The nanobody in this design run covers a patch of beta strands, with neighbouring helices and loops, on UPF0250 protein GNH96_02860 from Methylococcus. None of these binders has been made or put through an experiment, so every structure and every effect on binding is a prediction.

The target, which may be one domain of the full protein: MSLDELLDFPCEFPIKVFGSAEGGFAASVEAAVRLAAPELEEVSVTVRASGGGRFVAVTVTITASSQAQIEAIYGRIGTLPGVLMVL

The starting nanobody: EVQLQASGGGFVQPGGSLRLSCAASGAISSDDPRGWFRQAPGKEREFVSAINSGIFEQHYYADSVKGRFTISRDNSKNTVYLQMNSLRAEDTATYYCAWIEVDDDDDFVFYWGQGTQVTVSS

The two are predicted to dock like this:
């Protein structure tokens, strides 16, 4: 079953990124999202410390337009230094 | 509450193989990310591998273990595995499994198992 069958696009879609607590990590994640999907207008970013402060959880919420857009974003984020997982 | 039982450690010669297992019980989701960390004496706990089964199942590895270690899971047994091949002396560490829960406030909560010792020595 594909995301196109599960979701009605456009829709709000939270992308959760778990990574190292290094300076600028959240900005790098947002930049990766915007590079992968330059058509995005608003992007909401929240950051939480996790794992006793050694890790951060970055949530980037977008208005997703297609499964292909989401896949491109995940692929771009996965290339960033410091990324441990993308949910 | 999640309870984790790790096993499969031991002594092995360089170039050898081991398979670690970690069984989980309690209030778990089959979609929770899970993985392995390790800690050598005098060093900080470091990431080894993780598996995520959210939108797309994805496997993650630290650069130091890529190509040698393979993570897998068996959801029918709530178990995550780490196949460790081509072991080296620097892989010697206590290996910890972890389950990662994302709560209603989008916080990440780590559940840790007891460690299992892996010693690679000739």
């Amino acid at each position: 079953m594909s995301l196109d069958e599960l979701l009605d696009f456009p829709c709000e879609f939270p992308i959760k990124v778990f990574g190292s607590a290094e300076g600028g990590f959240a900005a790098s994640v947002e930049a990766a999202v915007r590079l992968a999907a330059p058509e995005l207008e608003e992007v909401s970013v929240t950051v939480r410390a996790s794992g006793g402060g050694r890790f951060v959880a970055v949530t980037v919420t977008i208005t997703a337009s297609s499964q292909a857009q989401i896949e491109a974003i995940y692929g771009r984020i996965g290339t960033l230094p410091g990324v441990l997982m993308v949910l | 509450e999640v309870q984790l039982q790790a096993s499969g450690g031991g002594f092995v010669q360089p170039g050898g193989s081991l398979r670690l297992s970690c069984a989980a019980s309690g209030a778990i989701s089959s979609d929770d990310p899970r993985g392995w960390f390790r800690q050598a004496p005098g060093k900080e706990r470091e990431f080894v591998s993780a598996i995520n089964s959210g939108i797309f199942e994805q496997h993650y590895y630290a650069d130091s273990v890529k190509g040698r270690f393979t993570i897998s899971r068996d959801n029918s047994k709530n178990t995550v595995y780490l196949q460790m091949n081509s072991l080296r002396a620097e892989d010697t560490a206590t290996y910890y499994c972890a389950w990662i829960e994302v709560d209603d406030d989008d916080d990440f909560v780590f559940y840790w198992g007891q460690g299992t010792q892996v010693t690679v020595s000739s």

Residues are numbered straight along each chain, without an antibody numbering scheme. Edits are always to the binder, and CDR1, CDR2 and CDR3 are its variable loops. Each mutant is built on the best design so far, called the baseline, and compared with it. At first that is the starting nanobody, which cannot be placed on the target with any confidence.

Q: What does F110L do? Binder F110 is in CDR3, and with the pose unsettled it has no contacts we can trust.

A: Predicted affinity is about the same. The mutant's placement is just as uncertain, so this says little about whether the position needs an aromatic ring. The baseline keeps F110.

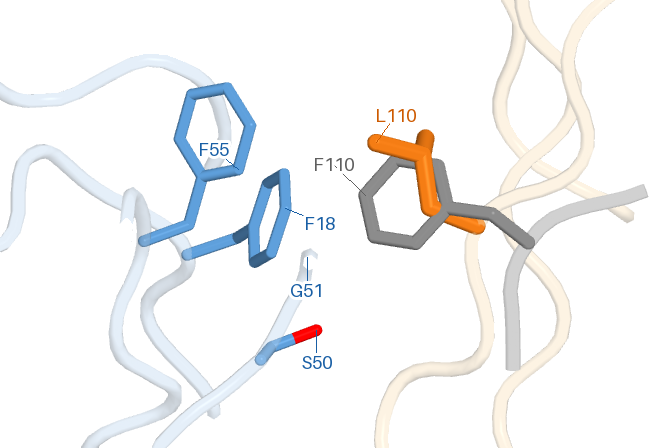
F110L near target F18, S50, G51 and F55, with the old side chain in gray, the new one in orange and target residues in blue. The close-ups each come from a single predicted structure, whose polar contacts are dashed; a bond that most other predictions lack is treated as absent in the text.

Q: What about N52T, in CDR2? Binder N52 likewise has no dependable contacts.

A: Predicted affinity increases, and a credible pose appears, with T52 resting against target M85 and L87. Threonine is about the size of asparagine but carries a methyl group, which probably suits these greasy neighbours better than an amide does. N52T joins the baseline.

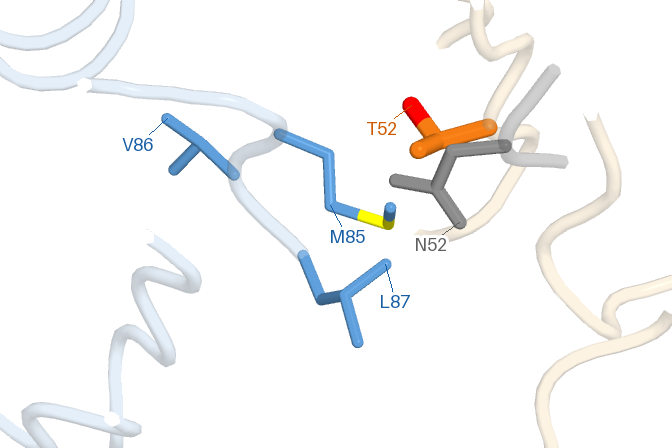
N52T with target M85, V86 and L87.

Q: How does D105K/D106I fare? In CDR3, binder D105 makes a backbone hydrogen bond with target R48, and binder D106 forms a salt bridge with target K16.

A: Predicted affinity decreases, and the pose becomes unreliable. The mutant removes negative charge and adds positive charge beside a lysine and an arginine of the target, which is a plausible cause, although the edits cannot be judged separately. Neither is kept.

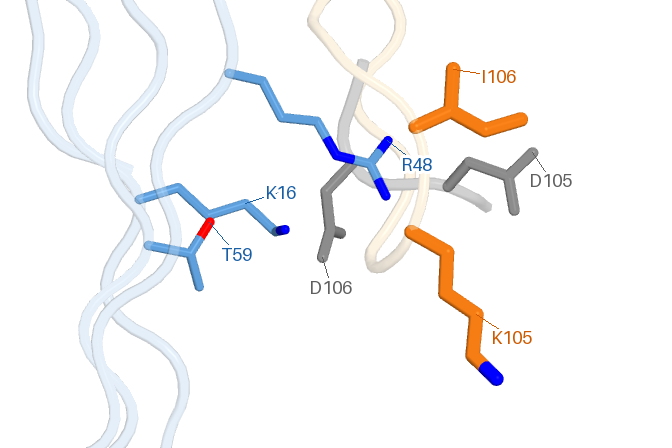
D105K and D106I with target K16, R48 and T59.

Q: And D105Y by itself? The aspartate being replaced is the one with a backbone hydrogen bond to target R48.

A: There is no real change in predicted affinity. Y105 keeps that bond, and binder V102 picks up a contact with target K16. A backbone bond can survive a change of side chain, which may be why the charge is dispensable here. The baseline stays as it is.

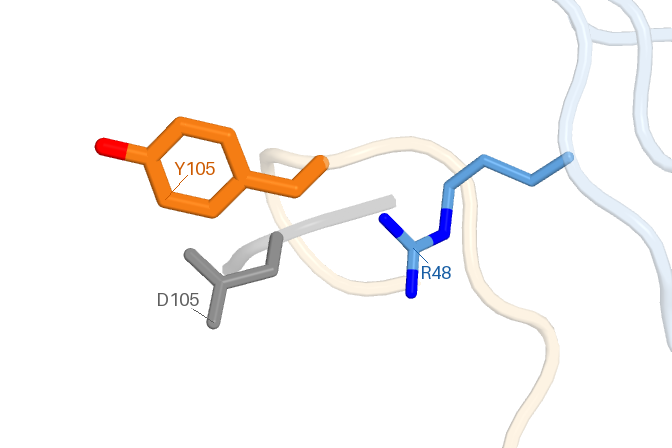
D105Y with target R48.

Q: What happens with I100Y/D106W? Both are in CDR3, where binder I100 leans on target M85 and binder D106 pairs with target K16.

A: The mutant's predicted affinity decreases, and it can no longer be placed reliably. Tryptophan cannot form the salt bridge, and tyrosine may crowd the space beside target M85. Either could be responsible, and both are dropped.

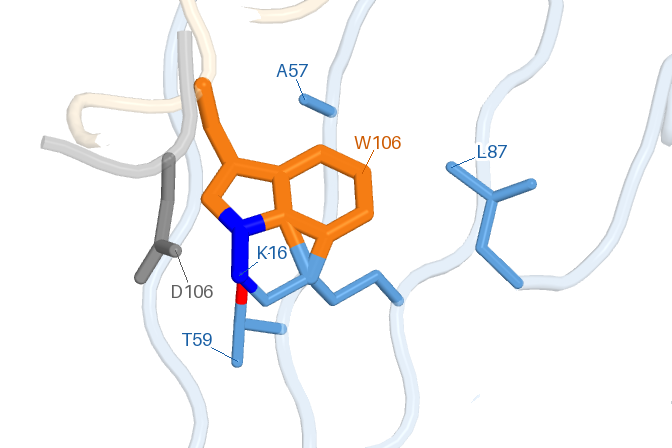
D106W with target K16, A57, T59 and L87.

Q: What comes of I55P? Binder I55, in CDR2, lies against target L3, F13 and Y74.

A: This time predicted affinity increases. P55 touches the same residues, and binder T52 gains a hydrogen bond to the backbone of target V86. Proline offers a nonpolar ring while restricting the backbone, so it may hold the loop in a shape that fits. The edit is carried forward.

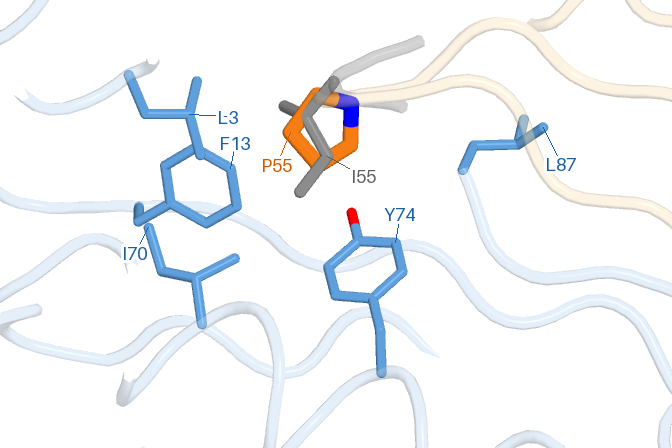
I55P with target L3, F13, I70, Y74 and L87.

Q: What is the effect of T52L? Binder T52 now sits against target M85 and L87 and hydrogen bonds to the backbone of target V86.

A: Predicted affinity decreases sharply, and the pose is in doubt again. Leucine is greasier than threonine, but it is also larger and has no hydroxyl. Taken with the original asparagine, this suggests a tight spot that wants a small, partly nonpolar residue. T52 stays.

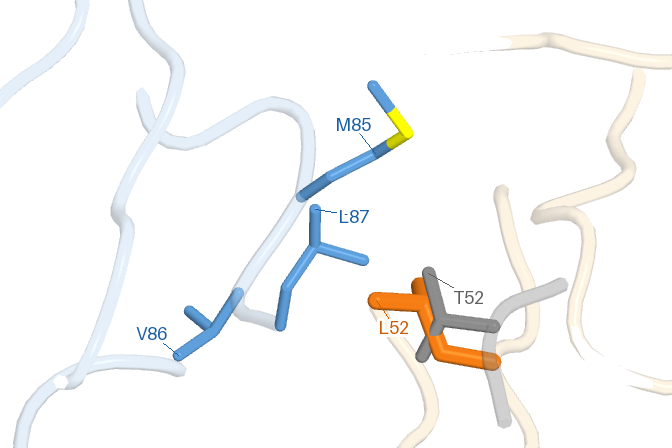
T52L with target M85, V86 and L87.

Q: How about F108M? In CDR3, binder F108 touches target F18, A57, M85 and L87, and makes a backbone hydrogen bond with target S50.

A: The edit increases predicted affinity. M108 retains target F18, M85 and the bond to S50, while trading A57 and L87 for target F55 and L84. A flexible methionine may follow this hydrophobic surface better than a rigid ring.

The effects spread. Binder F56 gains contacts with target L3 and I70, and binder Y60 with target G78. Meanwhile binder A50 leaves target M85, binder F110 leaves target F18, and the hydrogen bond from binder T52 to target V86 disappears. The gain may therefore reflect a broader resettling. F108M enters the baseline.

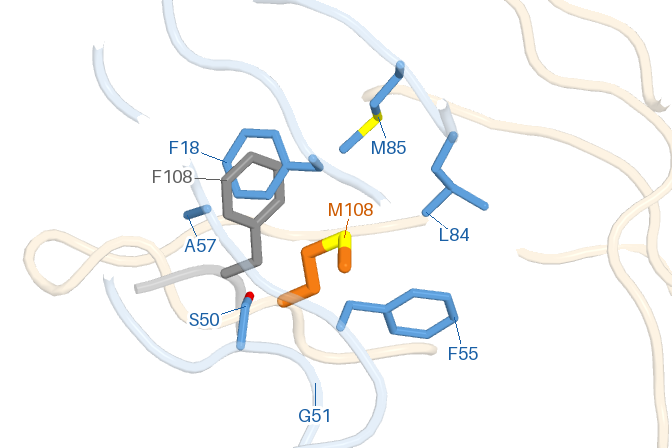
F108M with target F18, S50, G51, F55, A57, L84 and M85.

Q: What does Q58I bring? Binder Q58, in CDR2, rests on target Y74.

A: It brings a decrease in predicted affinity. I58 still rests on target Y74, so the contacts do not explain the loss. The baseline keeps its glutamine.

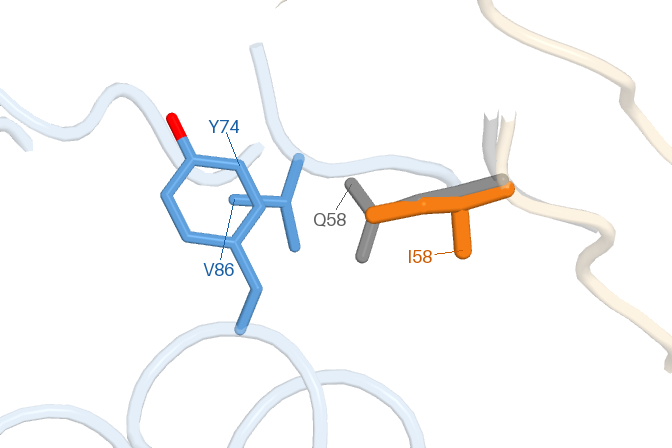
Q58I with target Y74 and V86.

Q: What happens with D106Q? In the current baseline, binder D106 lies against target K16, F18, R48 and A57, forms salt bridges with K16 and R48, and makes a backbone hydrogen bond with target S50.

A: Predicted affinity decreases, and the pose shifts. Q106 is left with target K16 alone, touching it and sharing a backbone hydrogen bond. Binder P33 comes off target M85, and binder F56 off target L3 and I70. In exchange, binder E44 reaches target R54, and binder A50 and T52 recover their earlier links to target M85 and V86.

A neutral amide cannot form salt bridges, and their loss probably loosens an anchor for the whole pose. D106 is retained.

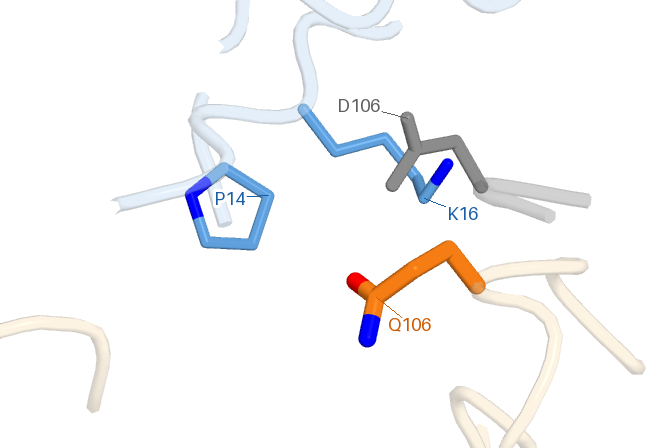
D106Q with target P14 and K16, the old binder laid onto the new pose.

Q: How does the pair Q58I/D105W do? Binder Q58 contacts target Y74, while binder D105 now only grazes target R48.

A: There is a large decrease in predicted affinity, though I58 still meets target Y74 and W105 still grazes target R48. Q58I alone costs less on this same baseline, so the tryptophan seems to add to the damage, at least in this pairing. The contacts do not show how, and tyrosine was tolerated at 105 on an earlier baseline. Both edits are discarded.

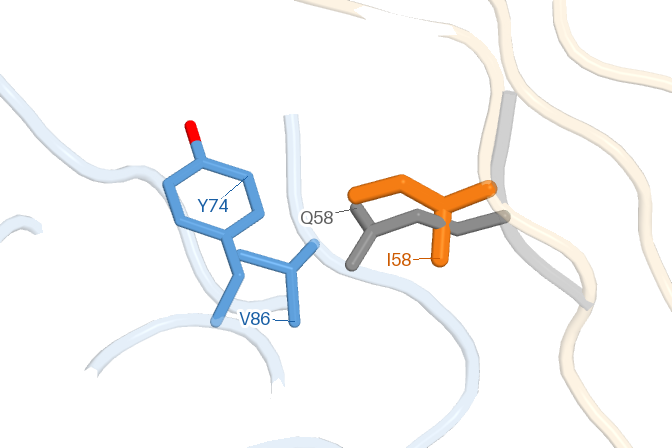
Q58I with target Y74 and V86.

Q: What about M108I? Binder M108 reaches target F18, F55, L84 and M85, and has its backbone hydrogen bond with target S50.

A: With isoleucine, predicted affinity decreases. The backbone bond remains, but the side chain holds on to only target F18. Isoleucine is shorter and branches near the backbone. Since phenylalanine also trails methionine, the position seems to reward reach and flexibility together. M108 stays.

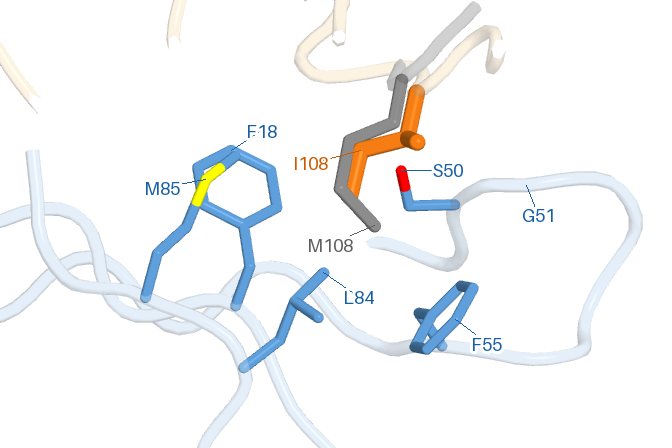
M108I with target F18, S50, G51, F55, L84 and M85.

Q: What does D106E do? Binder D106 pairs with target K16 and R48, touches target F18 and A57, and bonds through the backbone with target S50.

A: Predicted affinity decreases even though the charge is preserved. E106 keeps the salt bridge to target K16, the contacts with F18 and A57 and the bond to S50, and adds a hydrogen bond to target T59. It loses target R48, which pairs with binder D105 instead, and binder F56 slips off target I70. The shorter aspartate apparently puts its charge in the better spot, and it remains in the baseline.

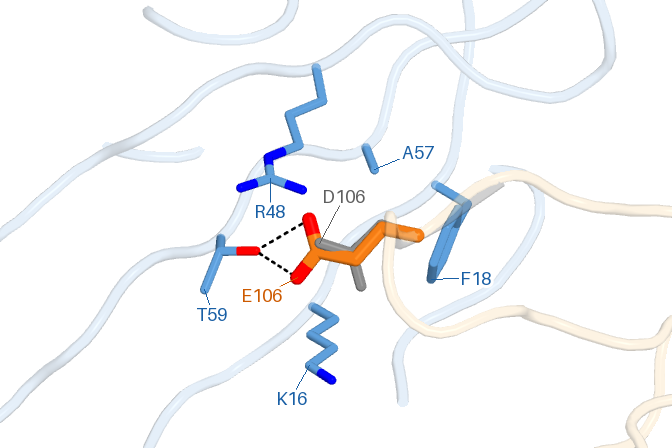
D106E with target K16, F18, R48, A57 and T59.

Q: And D107L, next door in CDR3? Binder D107 hydrogen bonds to the backbone of target G51.

A: The result is a decrease in predicted affinity. L107 only brushes target A49 and S50. Binder D106 also loses its close packing with target R48, and binder F110 its contact with target F55. Leucine's side chain cannot hydrogen bond, so a tether that steadies CDR3 has probably gone. The edit is not kept.

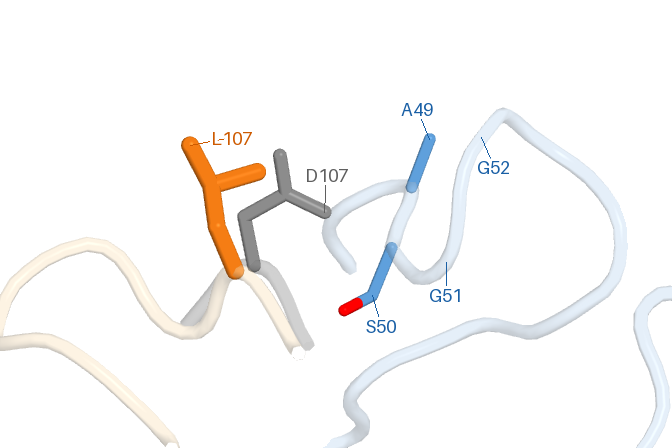
D107L with target A49, S50, G51 and G52.

Q: How does P55Y compare? Binder P55 sits against target L3, F13 and Y74.

A: Predicted affinity holds about level. Y55 touches target L3 and F13 but gives up Y74. Its broad ring may make up for the loss of proline's rigidity, though the contacts do not establish that. The baseline keeps P55.

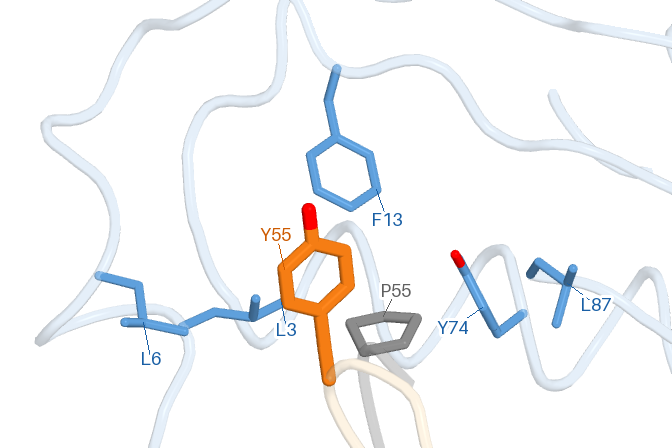
P55Y with target L3, L6, F13, Y74 and L87.

Q: What comes of D107I? This again replaces the aspartate bonded to the backbone of target G51.

A: Predicted affinity decreases. Like leucine, I107 makes only glancing contact with target A49 and S50, and binder F110 again leaves target F55. Differently shaped hydrophobic residues give the same result, which points to the missing hydrogen bond as the likely cause. D107 stays.

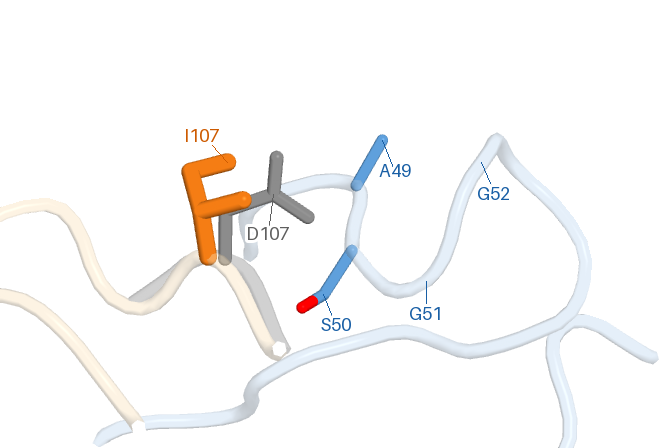
D107I with target A49, S50, G51 and G52.

Q: What happens with G54L/Q58N? Both are in CDR2, where binder G54 skims target L87 and binder Q58 rests on target Y74.

A: Together they increase predicted affinity. L54 lightly touches target V86 and L87, N58 has only faint contact with target Y74, and binder P55 exchanges target L3 for L87. Neither new side chain makes substantial contact, so a small adjustment of the loop may be behind the gain. With neither edit tested alone, the credit cannot be divided. Both pass into the baseline.

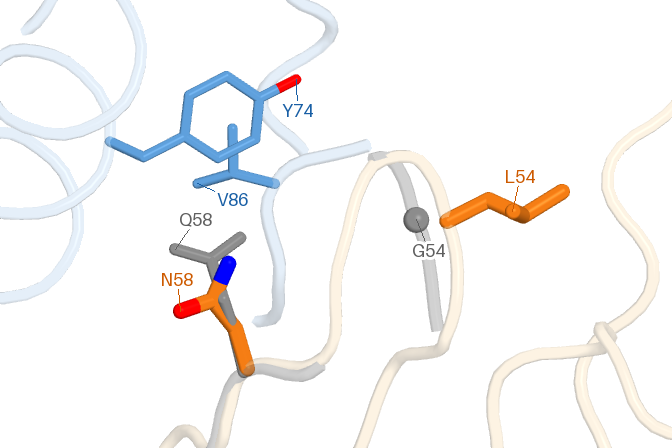
G54L and Q58N with target Y74 and V86.

Q: How does F56I/F110Y fare? Binder F56, in CDR2, spreads over target M1, L3, I70, E71 and Y74, and binder F110 leans on target F55.

A: Predicted affinity decreases steeply. I56 loses target M1 but keeps the rest, while Y110 merely brushes target F55 and L84. The smaller isoleucine may cover its patch less fully, and tyrosine's hydroxyl may sit poorly among nonpolar neighbours. The blame cannot be assigned to either, and both phenylalanines stay.

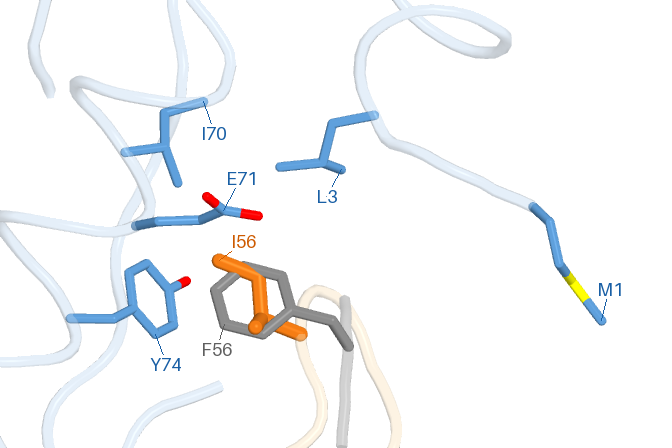
F56I with target M1, L3, I70, E71 and Y74.

Q: What is the effect of P55L? Binder P55 now contacts target F13, Y74 and L87.

A: Leucine decreases predicted affinity. L55 keeps target F13 and Y74 but loses L87. Both leucine and the original isoleucine trail proline, while tyrosine roughly matches it, albeit on differing baselines. That hints that a ring suits this spot better than a branched chain. P55 is retained.

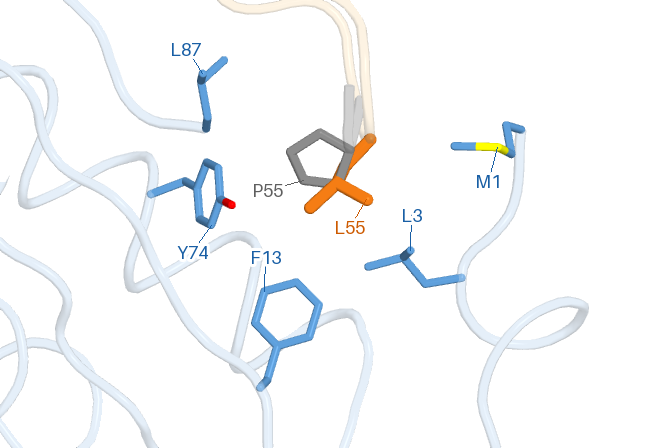
P55L with target M1, L3, F13, Y74 and L87.

The best design overall is therefore N52T/G54L/I55P/Q58N/F108M. Its predicted affinity is far higher than that of the starting nanobody, and its modelled interface is a confident one.

Its sequence: EVQLQASGGGFVQPGGSLRLSCAASGAISSDDPRGWFRQAPGKEREFVSAITSLPFENHYYADSVKGRFTISRDNSKNTVYLQMNSLRAEDTATYYCAWIEVDDDDDMVFYWGQGTQVTVSS

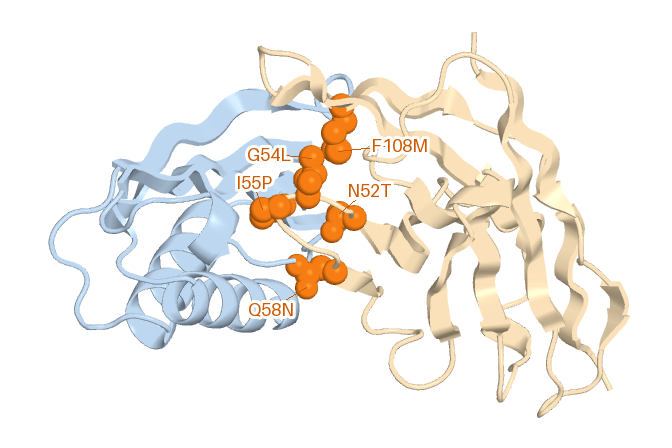
The whole final complex, with the target in pale blue, the binder in pale orange and the side chains that differ from the start as orange spheres.

So what does this target want from a binder? The predictions favor nonpolar cover over the strands that carry target F18, L84, M85 and L87. A long, flexible methionine does best among the residues tried at binder 108, and a small threonine at 52. Binder P33, F47, I100 and V102 add to the cover, and framework Y60 lies along target V83 to V86, hydrogen bonding to the backbone of V86. None of those supporting positions was varied alone.

Around target F13 and Y74, the predictions favor proline at binder 55, with tyrosine a possible substitute. They also favor L54 and N58 as a pair, and keeping F56 and F110, though the case for those phenylalanines rests on a combined mutant.

At the polar edge, they favor aspartate at binder 106, between target K16 and R48, and aspartate at 107, bonded to the backbone of target G51. Binder 105 can give up its charge for tyrosine, but lysine and tryptophan appear there only in mutants that fare worse.

The edits to avoid, on these predictions, are neutralizing or lengthening D106, making 107 hydrophobic, and placing leucine at 52 or 55 or isoleucine at 58 or 108. Hydrophobic as much of this surface is, the models favor side chains of the right shape over ones that are simply greasier.